Side-chain swaps in a minibinder against a Tannerella NigD-like OB domain-containing protein

The binder covers a broad, loop-rich surface of the Tannerella NigD-like OB domain-containing protein, where exposed aromatic and aliphatic side chains lie among polar and charged ones. It has 81 residues and makes contact mainly through two helices. All structures and binding effects described here are computed predictions, not experimental findings.

Target sequence: MKGMNKTMAWIAAALLLACTTSCLEGGSNSVESDTVGIIRRESKEGKMVMDNPFPYGPFYSPTLSKLNEGACVLVHFTLDRDAAENSSTVVRSRGYSTVTISAQAEVEKYRIARFSDPGAPDTGKVLKDEVPIKNPANLVRGYVRGYLFVEHVLNQPSDQRNEWYLTYNPDAKAQTYLGKRTYDIYLRTTKRTTGTKTAVDMAVNSAYFIKSYFEEIARKEKSSGNNEAFYVRFNYVSGFQNGKPVWSRIERAMPVQISDILSNKG

Starting binder: MSKIDKKELDRELKKLEKKLIEMYFENIKFQDKVYEIFGEVEKEEDEDEKKFLKKQIKILDKILDIAEKIIRTIIDILRKL

Structure prediction before any mutation:
């Protein structure tokens, strides 16, 4: 065991070194990408900043001032790490990096629910106006301040809005998958408004308050002697057959570190 | 003497952080492939071959988990500098 862990650590370190050698060209210190996050008012100047999931720290941009505290957002950003406002001293002092945001949109907020909760959809029945989910390849965008951000891919009119449901079985036991203690959660959607445009494959983001669920599982796992991680796997309605939903499963399970959940950090 | 150019040092540490973030995302993509391969190995009919392959895949998955933890730790350290 111990010799195996040291050997695996050495192999992992060697793989990381090999990856760094593949980046021999001098690259710019600028990043342009998308991310999700939650707006808060920072205490020093009252600016609206965005808390992001790993690997990004908090962001500021003037365009965030339009948003209310607690809003969940998706942004397209450019971060210039060479800019004076983004020196390590300034970022550490302020608690945020300054970015340029070229697009931003609010992300609708939901909560995870138990199968037994009032109003929870019956997993065995097709819902009125239910829409099949196509392929959630980049399903989980991150976890921030109790919210799990999820990207959904489906074929629908670009002007159609949906209602989203994330549920779990509170009586479920962990399953072992790839040596990992794994729990299932269940995703589905219904049409809330009918779109008028031609259907296209599109990505839609939503945020689910999931903190109490993660805490429930983390406590159960810890009481059973697990102090490391448990894993959460999505199931989604991908179609309908004989009047019943067809459930498909995401292959990769998302890790949840027990110490992160139970440390009161959120 | 020790007037190290703090702007240049900070710039180089930011380059390292950027590369580490890129490695983090590549490691996630590789984890996806490991799960796909595991699903294919479950279909193997030769039970001895299946057992051998599953063991190798579990070792690879553990290496990727350790690599992810190392990357996170280094990024956290860099942000405190």
């Amino acid at each position: 065991m111990k010799g195996m862990n040291k050997t695996m650590a050495w192999i992992a370190a060697a793989l990381l070194l090999a990856c760094t050698t593949s980046c021999l060209e001098g690259g710019s210190n600028s990043v342009e990408s998308d991310t999700v996050g939650i707006i808060r008012r920072e205490s020093k100047e009252g600016k609206m900043v965005m808390d992001n999931p790993f690997p990004y720290g908090p962001f500021y941009s003037p365009t965030l001032s339009k948003l209310n505290e607690g809003a969940c957002v998706l942004v397209h950003f450019t971060l210039d790490r060479d800019a004076a406002e983004n020196s390590s001293t300034v970022v550490r002092s302020r608690g945020y990096s300054t970015v340029t945001i070229s697009a931003q949109a609010e992300v609708e907020k939901y909560r995870i629910a138990r199968f037994s909760d009032p109003g929870a959809p019956d997993t065995g029945k097709v819902l009125k106006d239910e829409v099949p989910i196509k392929n959630p390849a980049n399903l989980v965008r991150g976890y921030v301040r109790g919210y799990l951000f999820v990207e959904h891919v489906l074929n629908q009119p670009s002007d159609q809005r949906n209602e989203w449901y994330l549920t779990y079985n509170p009586d479920a036991k962990a399953q072992t998958y790839l040596g990992k203690r794994t729990y299932d959660i269940y995703l589905r959607t219904t049409k809330r408004t009918t779109g008028t445009k031609t259907a296209v494959d599109m990505a839609v983001n939503s945020a689910y308050f999931i903190k109490s669920y993660f805490e429930e599982i983390a406590r159960k796992e810890k009481s059973s002697g697990n102090n490391e991680a448990f894993y959460v796997r999505f199931n989604y309605v991908s179609g309908f057959q004989n009047g019943k939903p067809v459930w498909s499963r995401i292959e990769r399970a998302m890790p949840v570190q027990i110490s992160d959940i139970l440390s009161n950090k959120g | 003497m020790s007037k190290i150019d703090k702007k240049e040092l900070d710039r180089e540490l930011k380059k390292l952080e950027k590369k580490l973030i890129e490695m983090y995302f590549e490691n996630i993509k590789f984890q996806d492939k490991v799960y796909e391969i595991f699903g294919e190995v479950e279909k193997e009919e030769d039970e001895d071959e299946k057992k051998f392959l599953k063991k190798q895949i579990k070792i690879l998955d553990k290496i990727l988990d350790i690599a992810e933890k190392i990357i996170r730790t280094i990024i956290d350290i860099l942000r405190k500098l």

Mutant 1. The binder receives D10Q, Y35D and I66N. In helix 1, D10 hydrogen-bonds to target S88, while Y35 lies against target Y177, L178, E251 and R252 and hydrogen-bonds to K180; I66, in helix 2, grazes target M8. The predicted affinity is compromised. Q10 and N66 find no stable partner, and D35 reaches only target R252. Losing the ring's broad packing probably contributes.

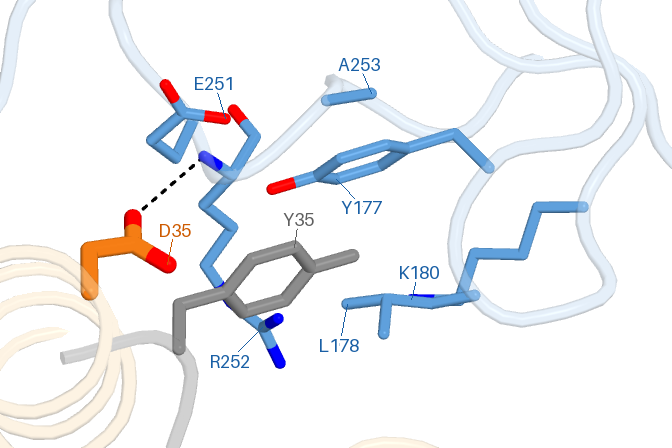
Y35D beside target Y177, L178, K180 and R252, with the old side chain gray, the new one orange and target residues blue. Only one of the repeated predictions is pictured each time, with dashes for its possible hydrogen bonds; only those that persist from model to model count as bonds in the text.

Mutant 2. D10S and Y24L alter the binder's hydrogen-bonding partner for target S88 and a helix 1 ring resting on target F54 and P55. Modelled association is disfavored relative to the starting design. The binder shifts, S10 hardly reaches S88, and L24 keeps only F54. Either smaller side chain may be responsible.

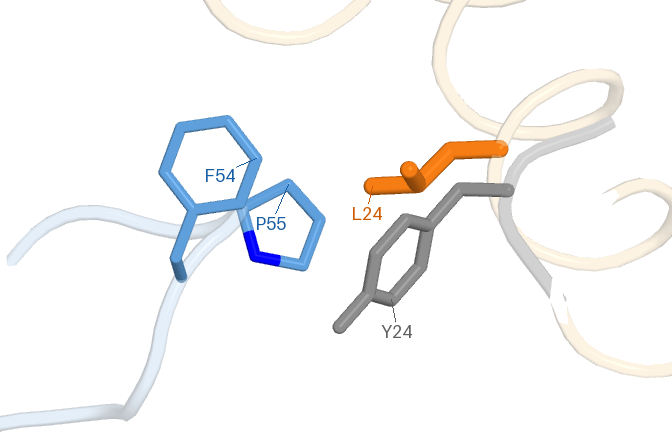
Y24L with target F54 and P55.

Mutant 3. K14S, E22P and F25L fall in helix 1, where K14 contacts target R81 and S88, E22 brushes target C23, and F25 covers target P55. The model rates this binder likely looser than the starting design. It moves, and its R11 loses a salt bridge to target D82, although S14 still bonds to S88 and L25 still meets P55. Proline may distort the helix.

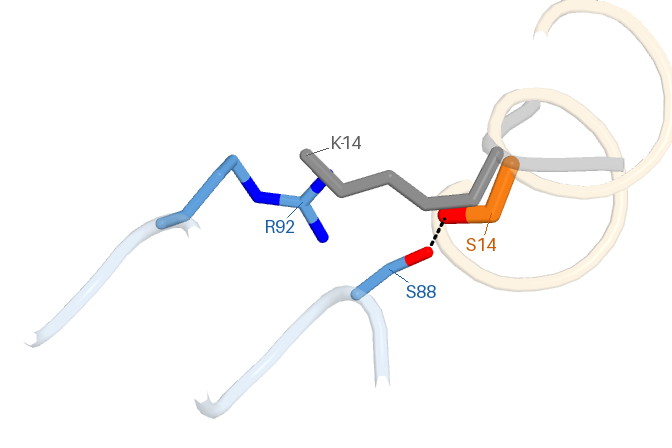
K14S near target S88 and R92, with the old binder superposed on the new pose.

Mutant 4. K19F, Y35R and I75F replace binder residues touching, respectively, target C23, the target pocket between L178 and R252, and target F54. The binder is predicted to underperform the starting design. Both phenylalanines keep the old contacts, and F75 adds target P55. R35 turns toward target Y231 and A253, abandoning Y177, L178 and K180, a plausible cost.

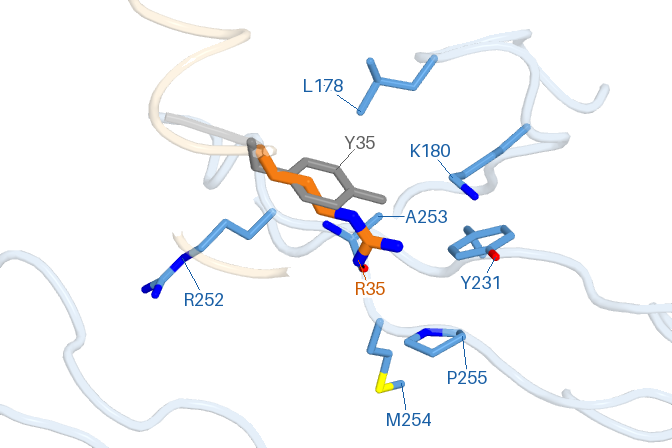
Y35R among target L178, K180, Y231, R252 and A253.

Mutant 5. F38Y adds a hydroxyl to a helix 1 ring lying against target Y177 and L178. Predicted affinity is conserved. Y38 keeps both partners, suggesting that either ring serves. The swap is not retained here.

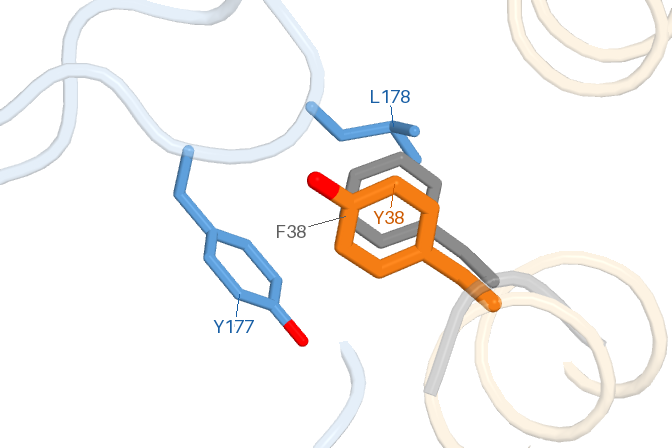
F38Y against target Y177 and L178.

Mutant 6. The swaps are K15R and D61S. Binder K15 contacts target N29, and D61, in helix 2, touches target L178 and forms a salt bridge with K180. Computed association is favored over the starting design, making this the best design so far. R15 only skims target G27 and N29, while S61 keeps L178 and hydrogen-bonds to K180. Binder I57 now reaches L178, and D65 bonds to target Y231. Serine may allow a closer fit, but the two swaps cannot be separated.

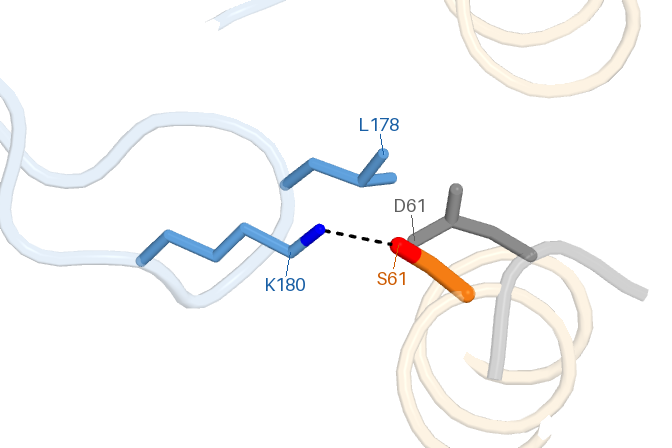
D61S with target L178 and K180.

Mutant 7. F25L and I75E change two hydrophobic binder residues, F25 on target P55 and Y56, and I75 on target F54. Binding is predicted to be looser than for the best design so far. The pose moves, L25 loses its hold, and E75 stays against F54. A smaller side chain and a carboxylate probably both suit this nonpolar patch poorly.

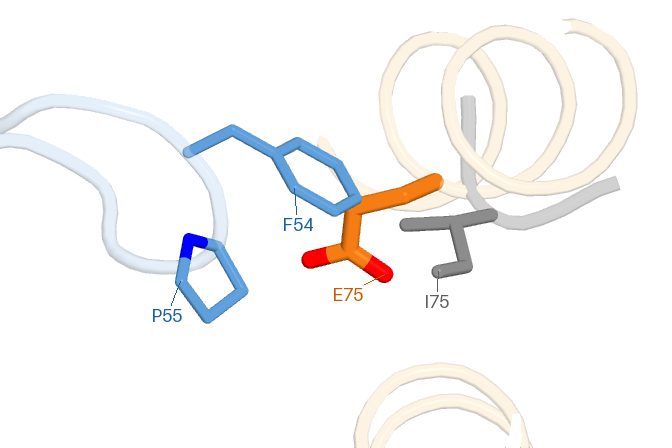
I75E beside target F54 and P55.

Mutant 8. Y35K and E36D alter the binder tyrosine spanning target Y177, L178, K180 and E251 to A253, and a neighbor that grazes E251. In the model, the binder falls far short of the best design so far. K35 keeps much of the packing but loses A253 and the hydrogen bond to K180; D36 has no lasting contact. A flexible cation probably substitutes poorly for a ring between target K180 and R252.

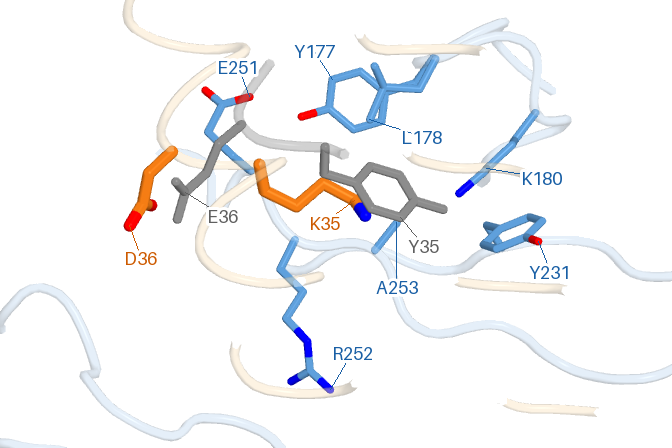
Y35K and E36D near target Y177, L178, K180, E251 and R252.

Mutant 9. E36Y and I59V affect peripheral binder residues: E36 brushes target E251, and I59, in helix 2, has no regular partner. Predicted affinity is essentially unchanged, and neither swap is kept. Y36 remains marginal and V59 meets target M8, so both positions seem tolerant.

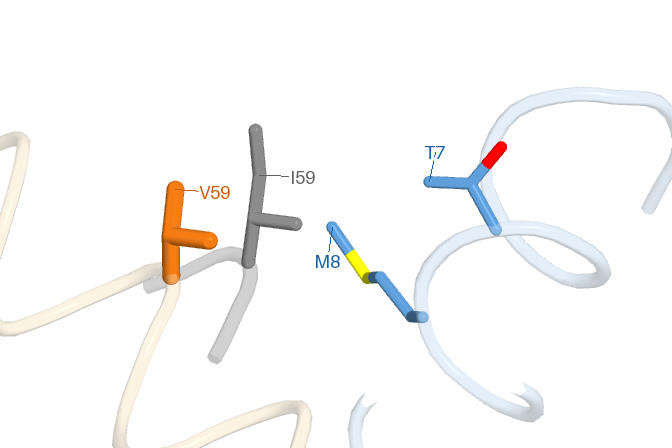
I59V near target T7 and M8.

Mutant 10. K14T shortens a binder lysine that now lies along target R81 and S88 and bonds to the N86 backbone. Modelled association is favored over the best design so far, and T14 is carried forward. It hydrogen-bonds to target N29 and keeps R81, which binder E17 now also reaches. Removing a positive charge beside R81 may help, as may the new bond. S14 accompanied a predicted loss in mutant 3, but with two other swaps.

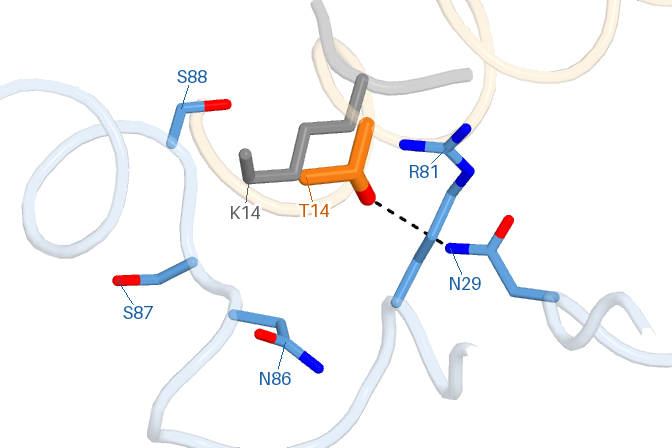
K14T among target N29, R81, N86, S87 and S88.

Mutant 11. K18E and D32N change charges on helix 1. K18 bonds to the target S28 backbone and contacts N29, S30 and R81; D32 pairs with target R252. The prediction is for looser binding than the best design so far. The binder shifts, E18 forms a salt bridge with R81 but leaves S28 to S30, and N32 scarcely meets R252. Binder T14 also loses its bond to target N29. One new ion pair apparently cannot repay these losses.

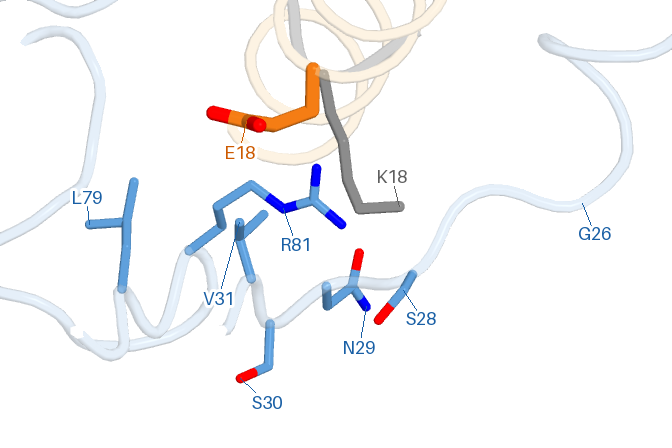
K18E beside target S28, N29, S30 and R81.

Mutant 12. The binder receives E22K, I66M and K69S. E22 has no consistent contact, I66 rests on target M8, and K69 grazes target Q257. It is expected to underperform the best design so far. M66 adds target A9, K22 and S69 have no stable partners, and binder E17 leaves target R81. These small changes do not clearly explain the result.

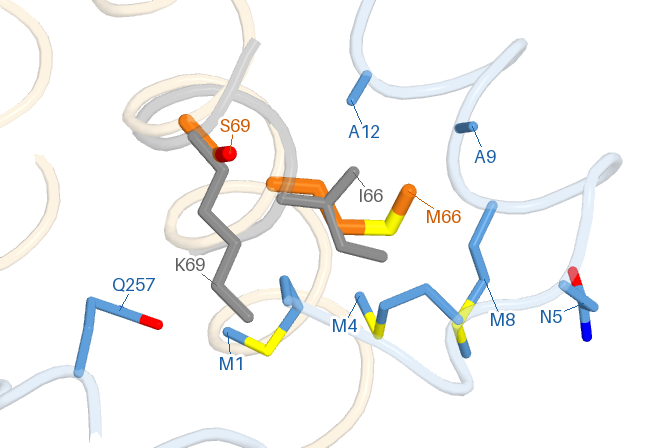
I66M and K69S with target M8, A9 and Q257.

Mutant 13. F38Y is combined with K58I and E68K in helix 2. Binder F38 contacts target Y177 and L178, K58 contacts target L178 and G179, and E68 skims target R252 and P255. Predicted affinity is improved, and all three swaps are kept. Y38 and I58 retain the old partners, while K68 only brushes P255. The pose shifts: binder V34 gains target L178 and binder R72 pairs with target D260, although binder M23 leaves target L16 and C19. Isoleucine may enclose L178 better, but only F38Y was tried alone, with no predicted benefit.

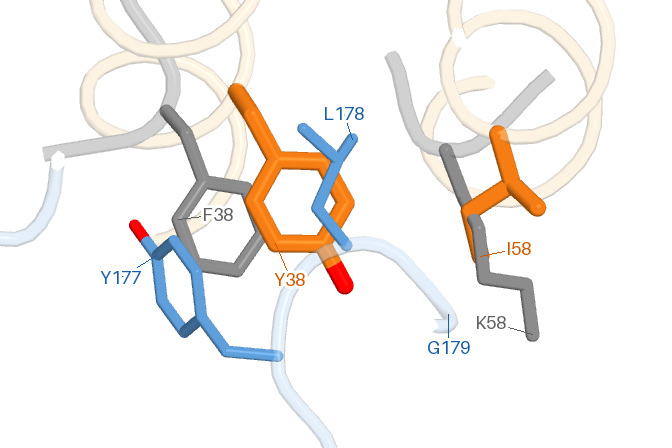
F38Y and K58I around target Y177, L178 and G179.

Mutant 14. Y35E alone replaces the binder ring that contacts target Y177, L178, K180, E251 and R252. Computed association is strongly disfavored relative to the best design so far. E35 keeps only L178 and R252, and binder V34 and S61 both lose L178. With aspartate, arginine and lysine also appearing in poorer mutants, this pocket seems to need aromatic bulk more than either charge.

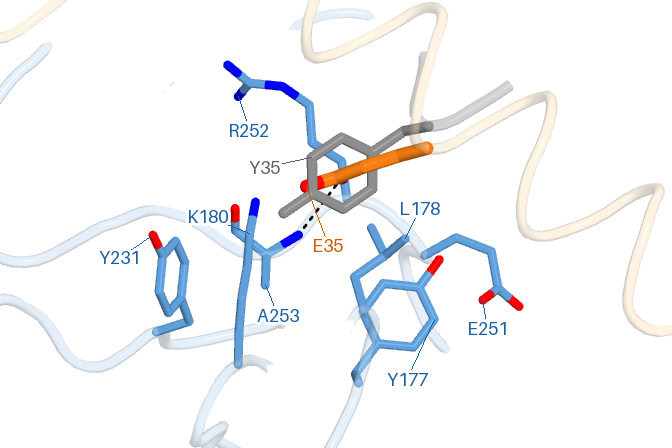
Y35E among target Y177, L178, K180, E251 and R252.

Mutant 15. The swaps are F25L, F52W and S61D. Binder F25 covers target P55 and Y56, F52 in helix 2 touches target N5, and S61 contacts target L178 and K180. The model rates this binder much looser than the best design so far. L25 loses Y56, W52 disengages, and D61 regains the K180 salt bridge but loses L178, as does binder V34. Reduced packing at several sites is the likely cause.

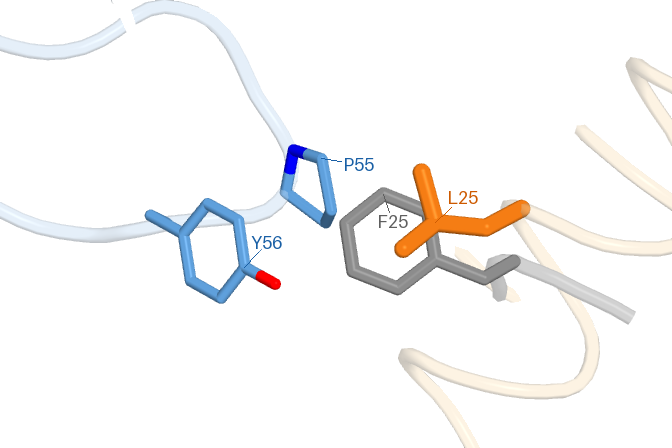
F25L with target P55 and Y56.

The best design overall is mutant 13, carrying K14T, K15R, F38Y, K58I, D61S and E68K. It is predicted to bind far better than the starting design, with a confidently modelled interface.

Final binder: MSKIDKKELDRELTRLEKKLIEMYFENIKFQDKVYEIYGEVEKEEDEDEKKFLKKQIIILSKILDIAKKIIRTIIDILRKL

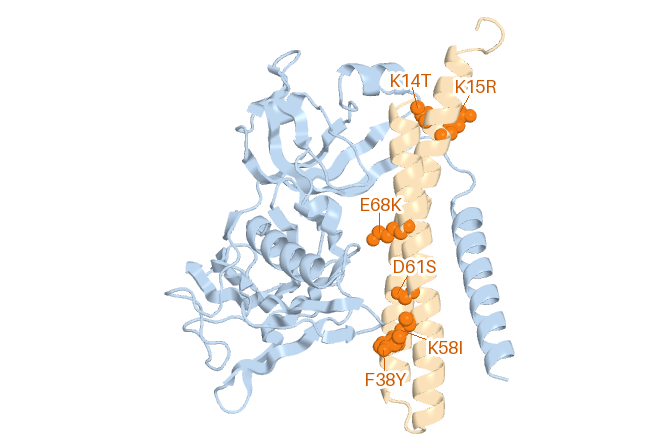
The final complex, with the target pale blue, the binder pale orange and side chains that differ from the start as orange spheres.

Against this target, the predictions favor covering two hydrophobic patches. Target Y177 and L178 take binder Y35, the best-supported requirement, flanked by V34, an aromatic ring at 38, I58 and a small polar S61. Target F54, P55 and Y56 take binder I21, I75 and the rings of Y24 and F25. Around these patches, the favored polar contacts join binder D10 to target S88, T14 to target N29, K18 to the target S28 backbone, and D32 to target R252. The clearest thing to avoid is a charged replacement for binder Y35. Leucine at 24 or 25, glutamate at 18 or 75, and proline within helix 1 also look unfavorable, although each was tried only alongside other swaps.